Q: The target is a TIGR02444 family protein from Dasania: MDNNPFWQYSLTVYRRPAVAELCLQLQDDYGVDINMLLCAAWLASIGQPLTASLLQTLQTESEQWQQQCVQPLREARRFLKHNSSADIYQQAKALELQAEAVQQQRLYLHVRQLPLAAAQQDLLPANVAAYLSGCVADKTVLDQIVQQFTGLLSQHEVTAVNTAANQRV

The starting binder is a nanobody: QVQLVESGGGLVQPGRSLRLSCAASGYTDTTATRAWYRQAPGKQRELVASILGSGAAYYADSVKGRFTISRDNGKNTVYLQMNSLKPEDTAVYYCNVGLGKYWGQGTQVTVSS

Predicted structure:
Amino acid sequence: MDNNPFWQYSLTVYRRPAVAELCLQLQDDYGVDINMLLCAAWLASIGQPLTASLLQTLQTESEQWQQQCVQPLREARRFLKHNSSADIYQQAKALELQAEAVQQQRLYLHVRQLPLAAAQQDLLPANVAAYLSGCVADKTVLDQIVQQFTGLLSQHEVTAVNTAANQRV
Amino acid sequence: QVQLVESGGGLVQPGRSLRLSCAASGYTDTTATRAWYRQAPGKQRELVASILGSGAAYYADSVKGRFTISRDNGKNTVYLQMNSLKPEDTAVYYCNVGLGKYWGQGTQVTVSS
């Protein structure tokens, strides 16, 4: 198991049911690559803006892997869900997850080579919008999705700790 | 064939409450995200609140703590409870289903001192 901070970020965020639910709707309705979306958010968390050049590099890395590996595995898994044993379905699901982890490692290897960027405000909405603008053409809908996704990540688990901190203002 | 019918708008004094409803027909995905947007004269349409099929909700900062979004999947209906209304809340409120797929015709809310 390699120490991949992007994978660890993704596991922390994606285990939240509301985040996973929105990501799956975006994948199904707009063709969003969930790993690219999470990468945009992760880059914001480490202070890295998702520039047009970086986006192009990461999308190029991801597209072949998605088209030739993840998408075929996902389609096979969906067929197996209704046409095979639960054991075969679960093995297909596990393999698809491993293929997604490989995509994240490949993205991480590009990002770890970048020089540290200066801290900037509001990177999370900006990075998320930069990726999603290629998936969602309608500006009003794009803004809704950016606000919903970033709001979920920020509200997060407005846990008892976060709630206590907010109430001290 | 999808129809969204908004109701509950009107003219109210500041500090009062209204409850908007939006019933969807012809749309069978009861897990689709529902949202309320609003558009004031001369301004762009903005997201007010949204609610996922699971019930997880998001609110714009300008309405947080005053507005509550809820859904009744059995009636295929989403609601917006608007408390402590301010003149700044004056707008046409639009129902949205499916992350921008379907829009209602809008219902006017006017908060006038």

How does it sit on the target?

A: Every structure and outcome here is a model's prediction, with nothing measured. Numbering is sequential along each chain, not by an antibody scheme.

The nanobody lies against a mostly helical surface. In CDR1, T33 hydrogen-bonds to target Q25. In CDR2, S50 bonds to target Q148, G53 and S54 bond to target E21, L52 rests on target A18 and E21, and Y58 covers target Q147 and G151. In CDR3, L99 meets target L22 and Y30, and K101 forms a salt bridge with target D29. Framework residues Y37 and L47 lean on target Q144.

Q: What do the binder replacements L52F, A57T and G98I do?

A: By the model, they make binding far less likely. Binder A57 and G98 only graze target Q155 and D29 beforehand. The mutant has no reliable placement, so contacts cannot identify the cause.

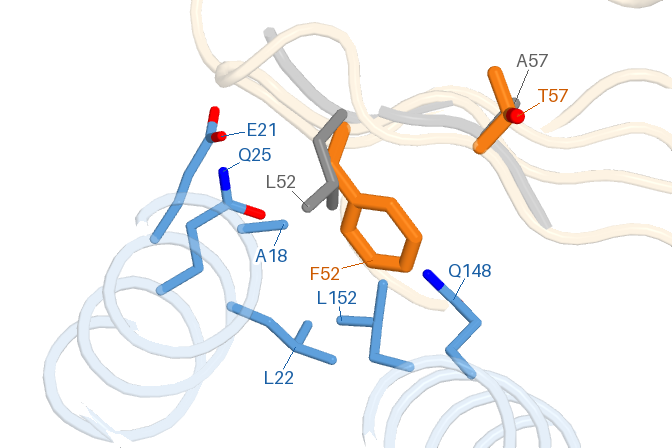
L52F and A57T near target A18, E21 and Q148, with old side chains gray, new ones orange and target residues blue. Dashes in these pictures mark polar contacts in a single prediction; the text follows the consensus of the predictions, so the two can differ.

Q: And G98I alone?

A: This mutant is also predicted to be far less likely to bind, with no settled pose. Glycine may give CDR3 room or flexibility that it needs here, beside target D29. The starting design stays.

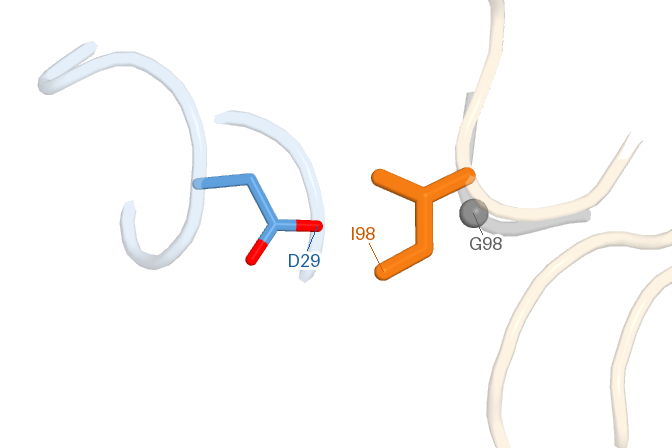
G98I beside target D29.

Q: What about T33Y, L52F and A56S?

A: The model rates this mutant more likely to bind, making it the best design so far. The pose shifts, and binder Y33 bonds to and lies against target Q148, where threonine reached target Q25. F52 keeps leucine's contacts and adds target L22, Q148 and L152, while S56 stays peripheral. The aromatic rings plausibly fill this partly hydrophobic surface better, though no replacement is isolated.

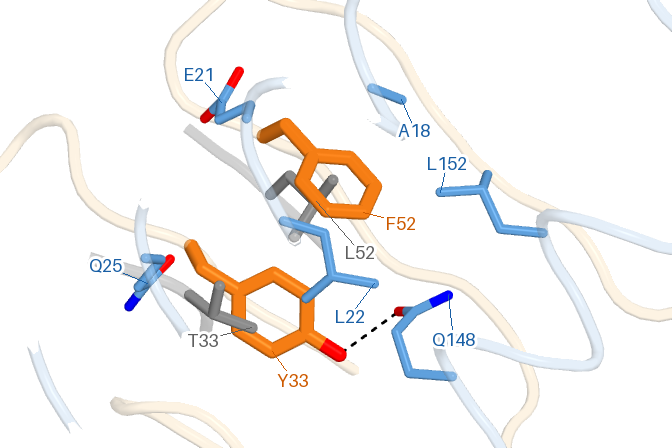
L52F and T33Y among target L22, Q25, Q148 and L152.

Q: From there, how do F52G, S56L and L99M fare?

A: Binding becomes far less likely, and the model finds no dependable pose. Glycine removes the binder's F52 ring, while methionine alters a side chain nestled against target L22, Q25 and L26. Either could matter.

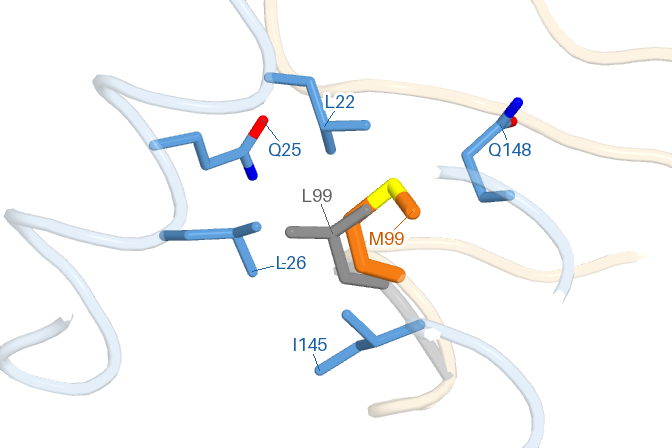
L99M near target L22, Q25 and L26.

Q: What happens with F52M, G53P and L99R?

A: The mutant is far less likely to bind, by the model, and its position is uncertain. Proline may disrupt the backbone bond from binder G53 to target E21, and arginine brings charge toward the target's leucines.

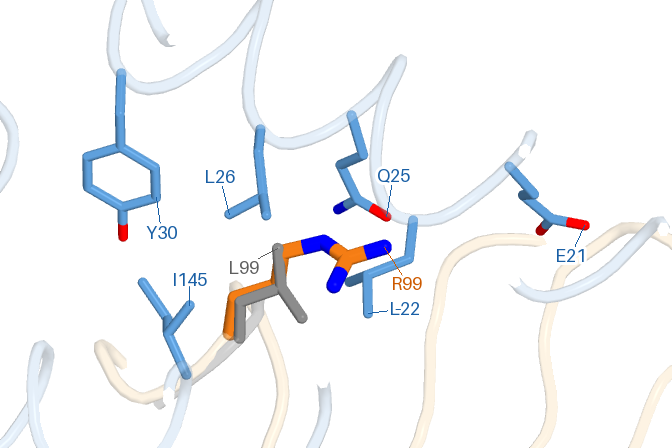
L99R near target L22, L26 and Y30.

Q: And S50G, G53R and G100D?

A: Predicted binding is again far less likely, without a clear pose. Binder S50 loses the hydroxyl that bonds to target Q148, and replacing the glycines may strain the loops.

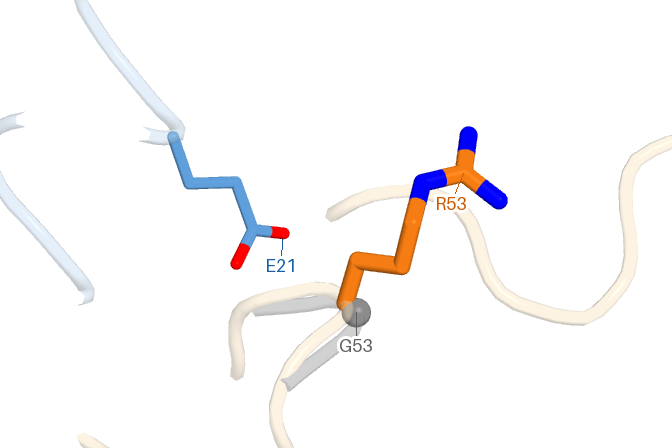
G53R beside target E21.

Q: How about G53N, S54H and Y59T?

A: The model finds it about equally likely to bind, so these are not kept. Binder N53 and T59 preserve backbone bonds to target E21 and Q155, which need no particular side chain. H54 loses serine's bonds to target E21, perhaps offset by N53 settling against that residue.

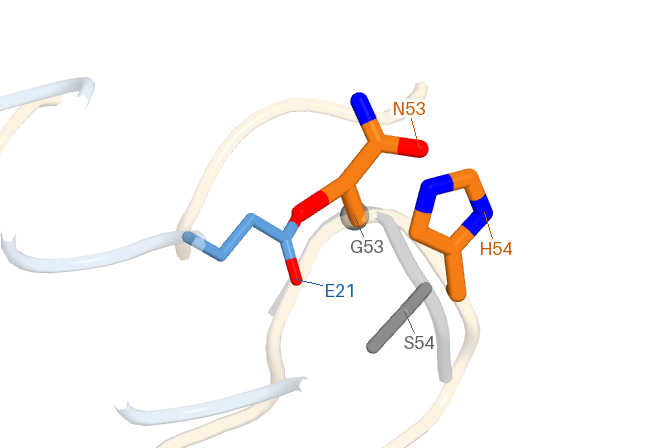
S54H and G53N around target E21.

Q: What does F52P do by itself?

A: It leaves the nanobody less likely to bind, by the model. Proline still touches target A18 and E21 but misses L22, Q148 and L152. Binder Y33 abandons target Q148 for A18, E21 and L22, suggesting that the F52 ring both spans the site and keeps Y33 in place.

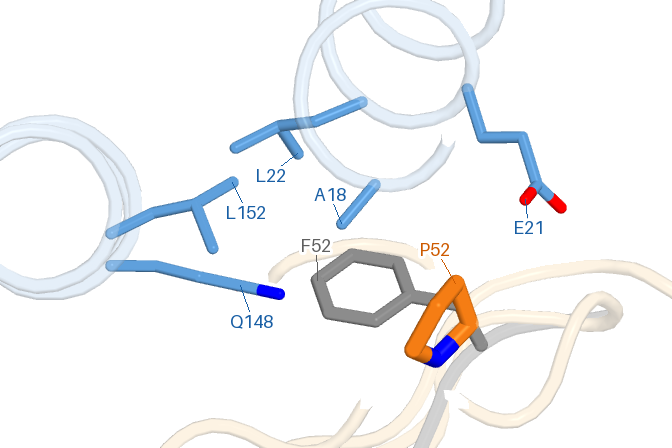
F52P with target A18, E21, L22, Q148 and L152.

Q: And F52L, G53L and Y59H?

A: These make binding far less likely in the prediction, with no trustworthy placement. Leucine at binder position 52 probably covers less surface than the ring, but the other replacements may contribute.

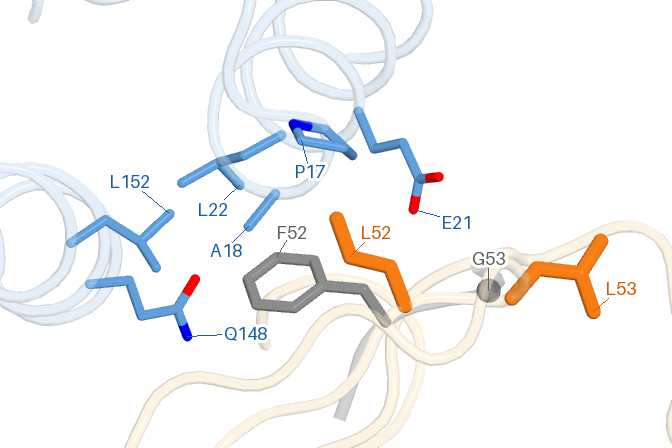
F52L and G53L near target A18, E21 and L22.

Q: What comes of S50D, F52K and K101Y?

A: The model judges this mutant far less likely to bind. It sits differently: binder D50 lacks serine's bond to target Q148, K52 lies near the like-charged target R15, and Y101 meets target L124, T150 and S154. Charges at binder positions 50 and 52 may suit the original site poorly.

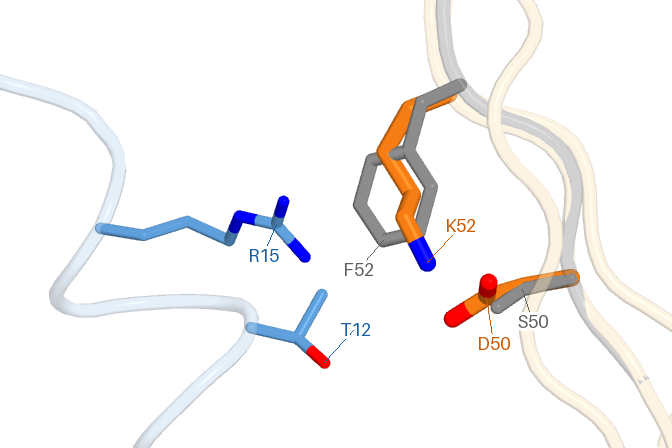
F52K and S50D near target T12 and R15.

Q: What about Y33T, F52L and Y58W?

A: Binding is far less likely, by the model. Binder T33 trades target Q148 for Q25, L52 rests only on target A18, and W58 loses tyrosine's packing against target G151, L152 and Q155. Binder Y59 also loses its bond to target Q155, so the hold on that helix seems to loosen.

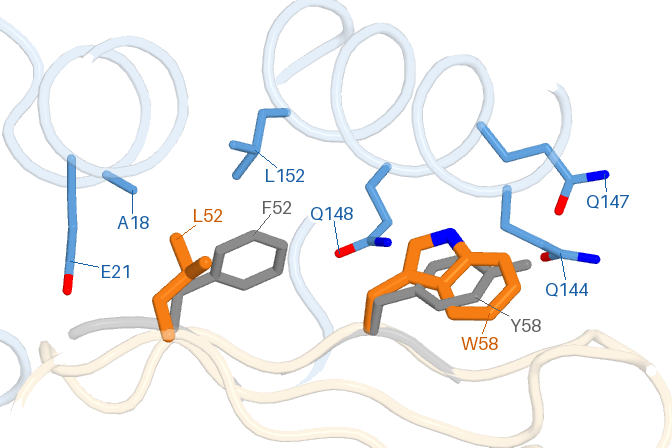
F52L and Y58W near target A18, Q147 and L152.

Q: What does G98I do on the best design so far?

A: Here the model makes it more likely to bind, and it is carried forward. Where glycine had no lasting contact, binder I98 brushes target Q25 and D29, and neighboring L99 moves from target L22 and Q25 to I145 and Q148. The benefit may therefore come from repositioning CDR3. The same replacement harms the starting design, so its effect depends on its surroundings.

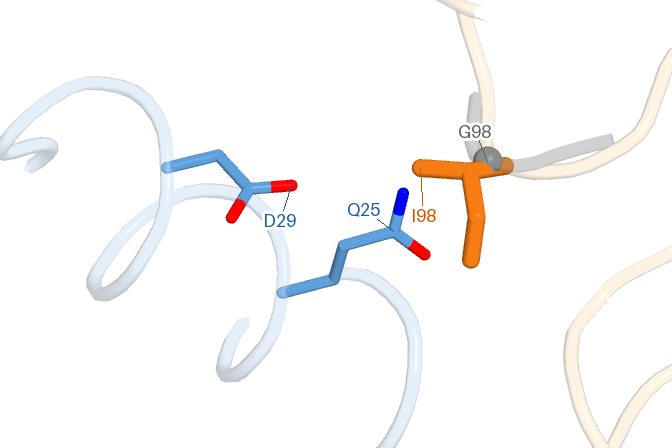
G98I beside target Q25 and D29.

Q: How do S50A, G55Y and I98Q fare?

A: This mutant is predicted to be far less likely to bind and cannot be placed reliably. Alanine cannot make serine's side-chain bond to target Q148, and glutamine may undo isoleucine's effect on CDR3.

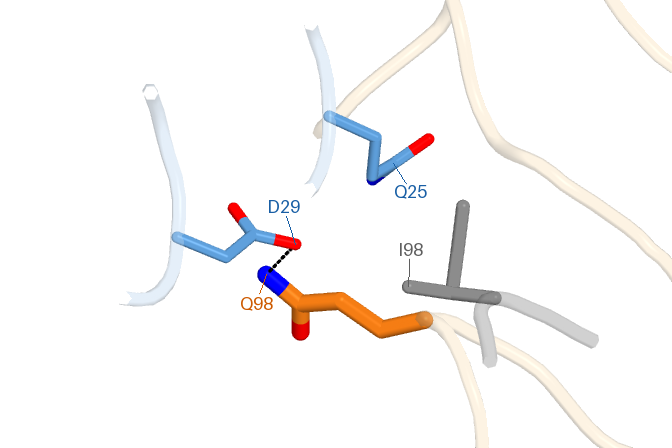
I98Q beside target Q25 and D29.

Q: And Y33G, F52A and G55S?

A: By the model, binding is far less likely, with no definite pose. Both binder rings that lie against target Q148 are gone, which probably hollows out the interface.

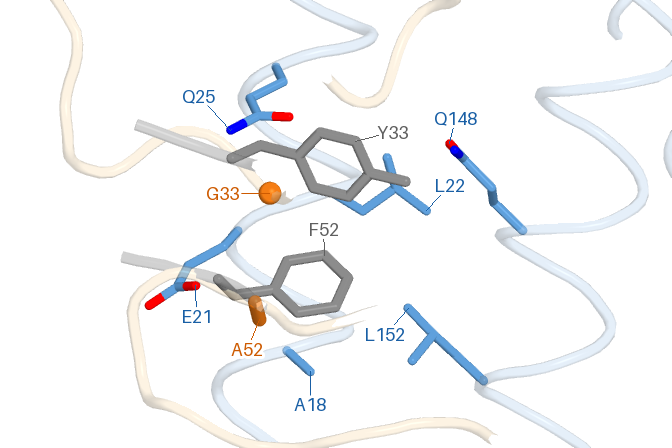
F52A and Y33G near target E21, Q148 and L152.

Q: What about G53R, G55W and L99F?

A: They leave it far less likely to bind, and the model's placement is unsure. Each adds bulk, and phenylalanine may crowd target I145 and Q148 where leucine fitted, but no contacts confirm that.

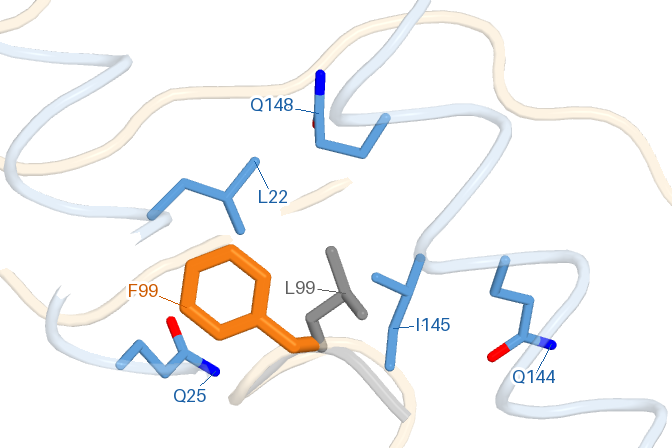
L99F near target Q144, I145 and Q148.

Q: What happens with S50T, A57T and L99V?

A: This mutant is more likely to bind, by the model, and becomes the best design so far. Binder T50 keeps the bond to target Q148 and adds packing, plausibly through its extra methyl group. T57 gains a backbone bond to target Q155. V99 lies against target Q144 and I145, with backbone bonds to target Q25 and Y30, while I98 presses onto target Q25 and D29. Some contacts go, including binder F52's with target Q148, and the credit cannot be divided.

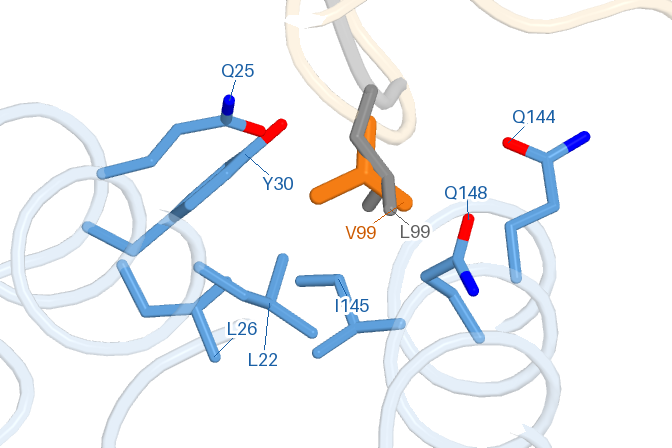
L99V among target Q25, Y30, Q144 and I145.

Q: And T57K, Y58K and I98N?

A: The predicted chance of binding falls steeply, with no firm pose. Lysine may be a poor substitute for the binder's flat Y58 ring over target G151 and Q155, and asparagine may lose isoleucine's packing.

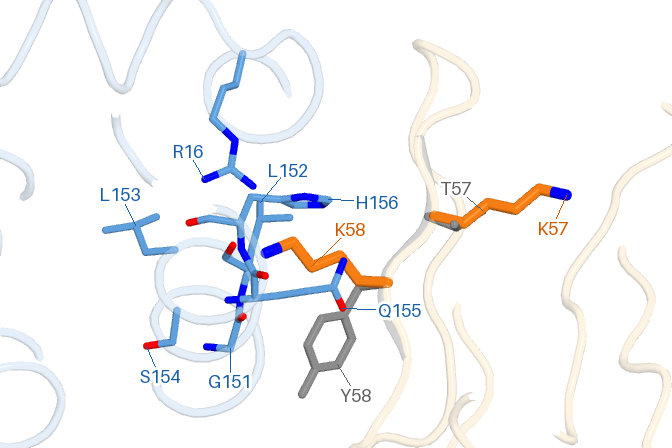
Y58K and T57K near target G151, L152 and Q155.

Q: How about A32L, F52L and V99L?

A: It is far less likely to bind, by the model, and lacks a convincing placement. Binder A32 only skims target E21, so leucine might crowd it, while the other replacements reverse parts of earlier gains.

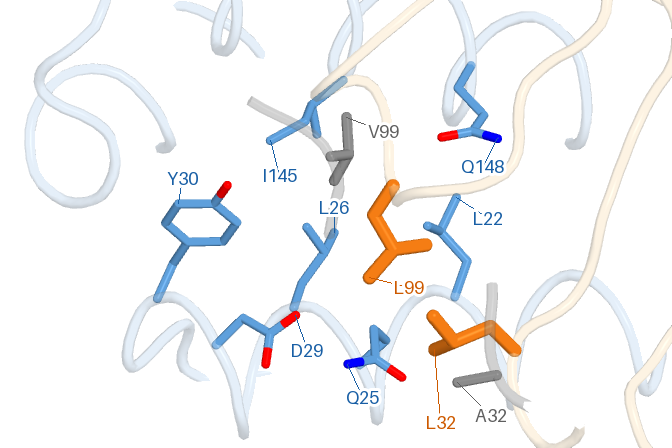
V99L and A32L near target Q25, Y30 and I145.

Q: Which design is best overall?

A: The one carrying T33Y, S50T, L52F, A56S, A57T, G98I and L99V. The model places it confidently and finds it far more likely to bind than the start. Its sequence is: QVQLVESGGGLVQPGRSLRLSCAASGYTDTTAYRAWYRQAPGKQRELVATIFGSGSTYYADSVKGRFTISRDNGKNTVYLQMNSLKPEDTAVYYCNVIVGKYWGQGTQVTVSS

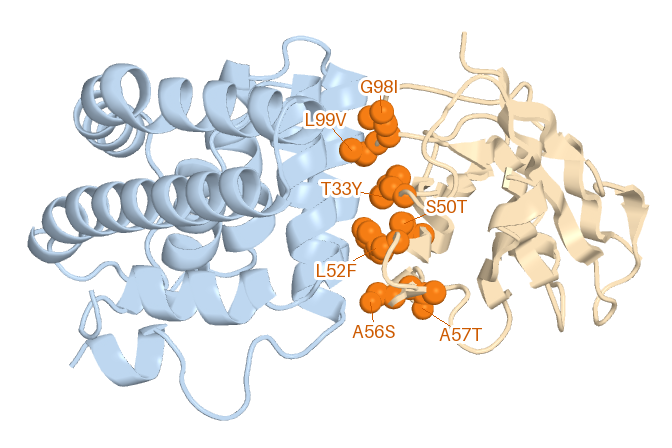
The final complex, with the target pale blue, the binder pale orange and changed side chains as orange spheres.

Q: What does this target want from a binder?

A: The predictions favor aromatic rings at the center: binder Y33 bonding to target Q148, F52 spanning target A18, E21 and L152, and Y58 over target G151. They favor a small hydroxyl side chain at binder position 50, and backbone bonds from positions 53 and 57 to target E21 and Q155. In CDR3 they favor branched hydrophobic residues at 98 and 99, though I98 helps only after the changes that include Y33 and F52. Binder K101 pairs with target D29, and framework Y37, L47 and W103 support the helix bearing target Q144 and Q147.

They disfavor losing the ring at binder position 52. More tentatively, since those replacements come in groups, they disfavor removing the hydroxyl at 50, putting charge at 52, 58 or 99, and adding large side chains at 53 or 55.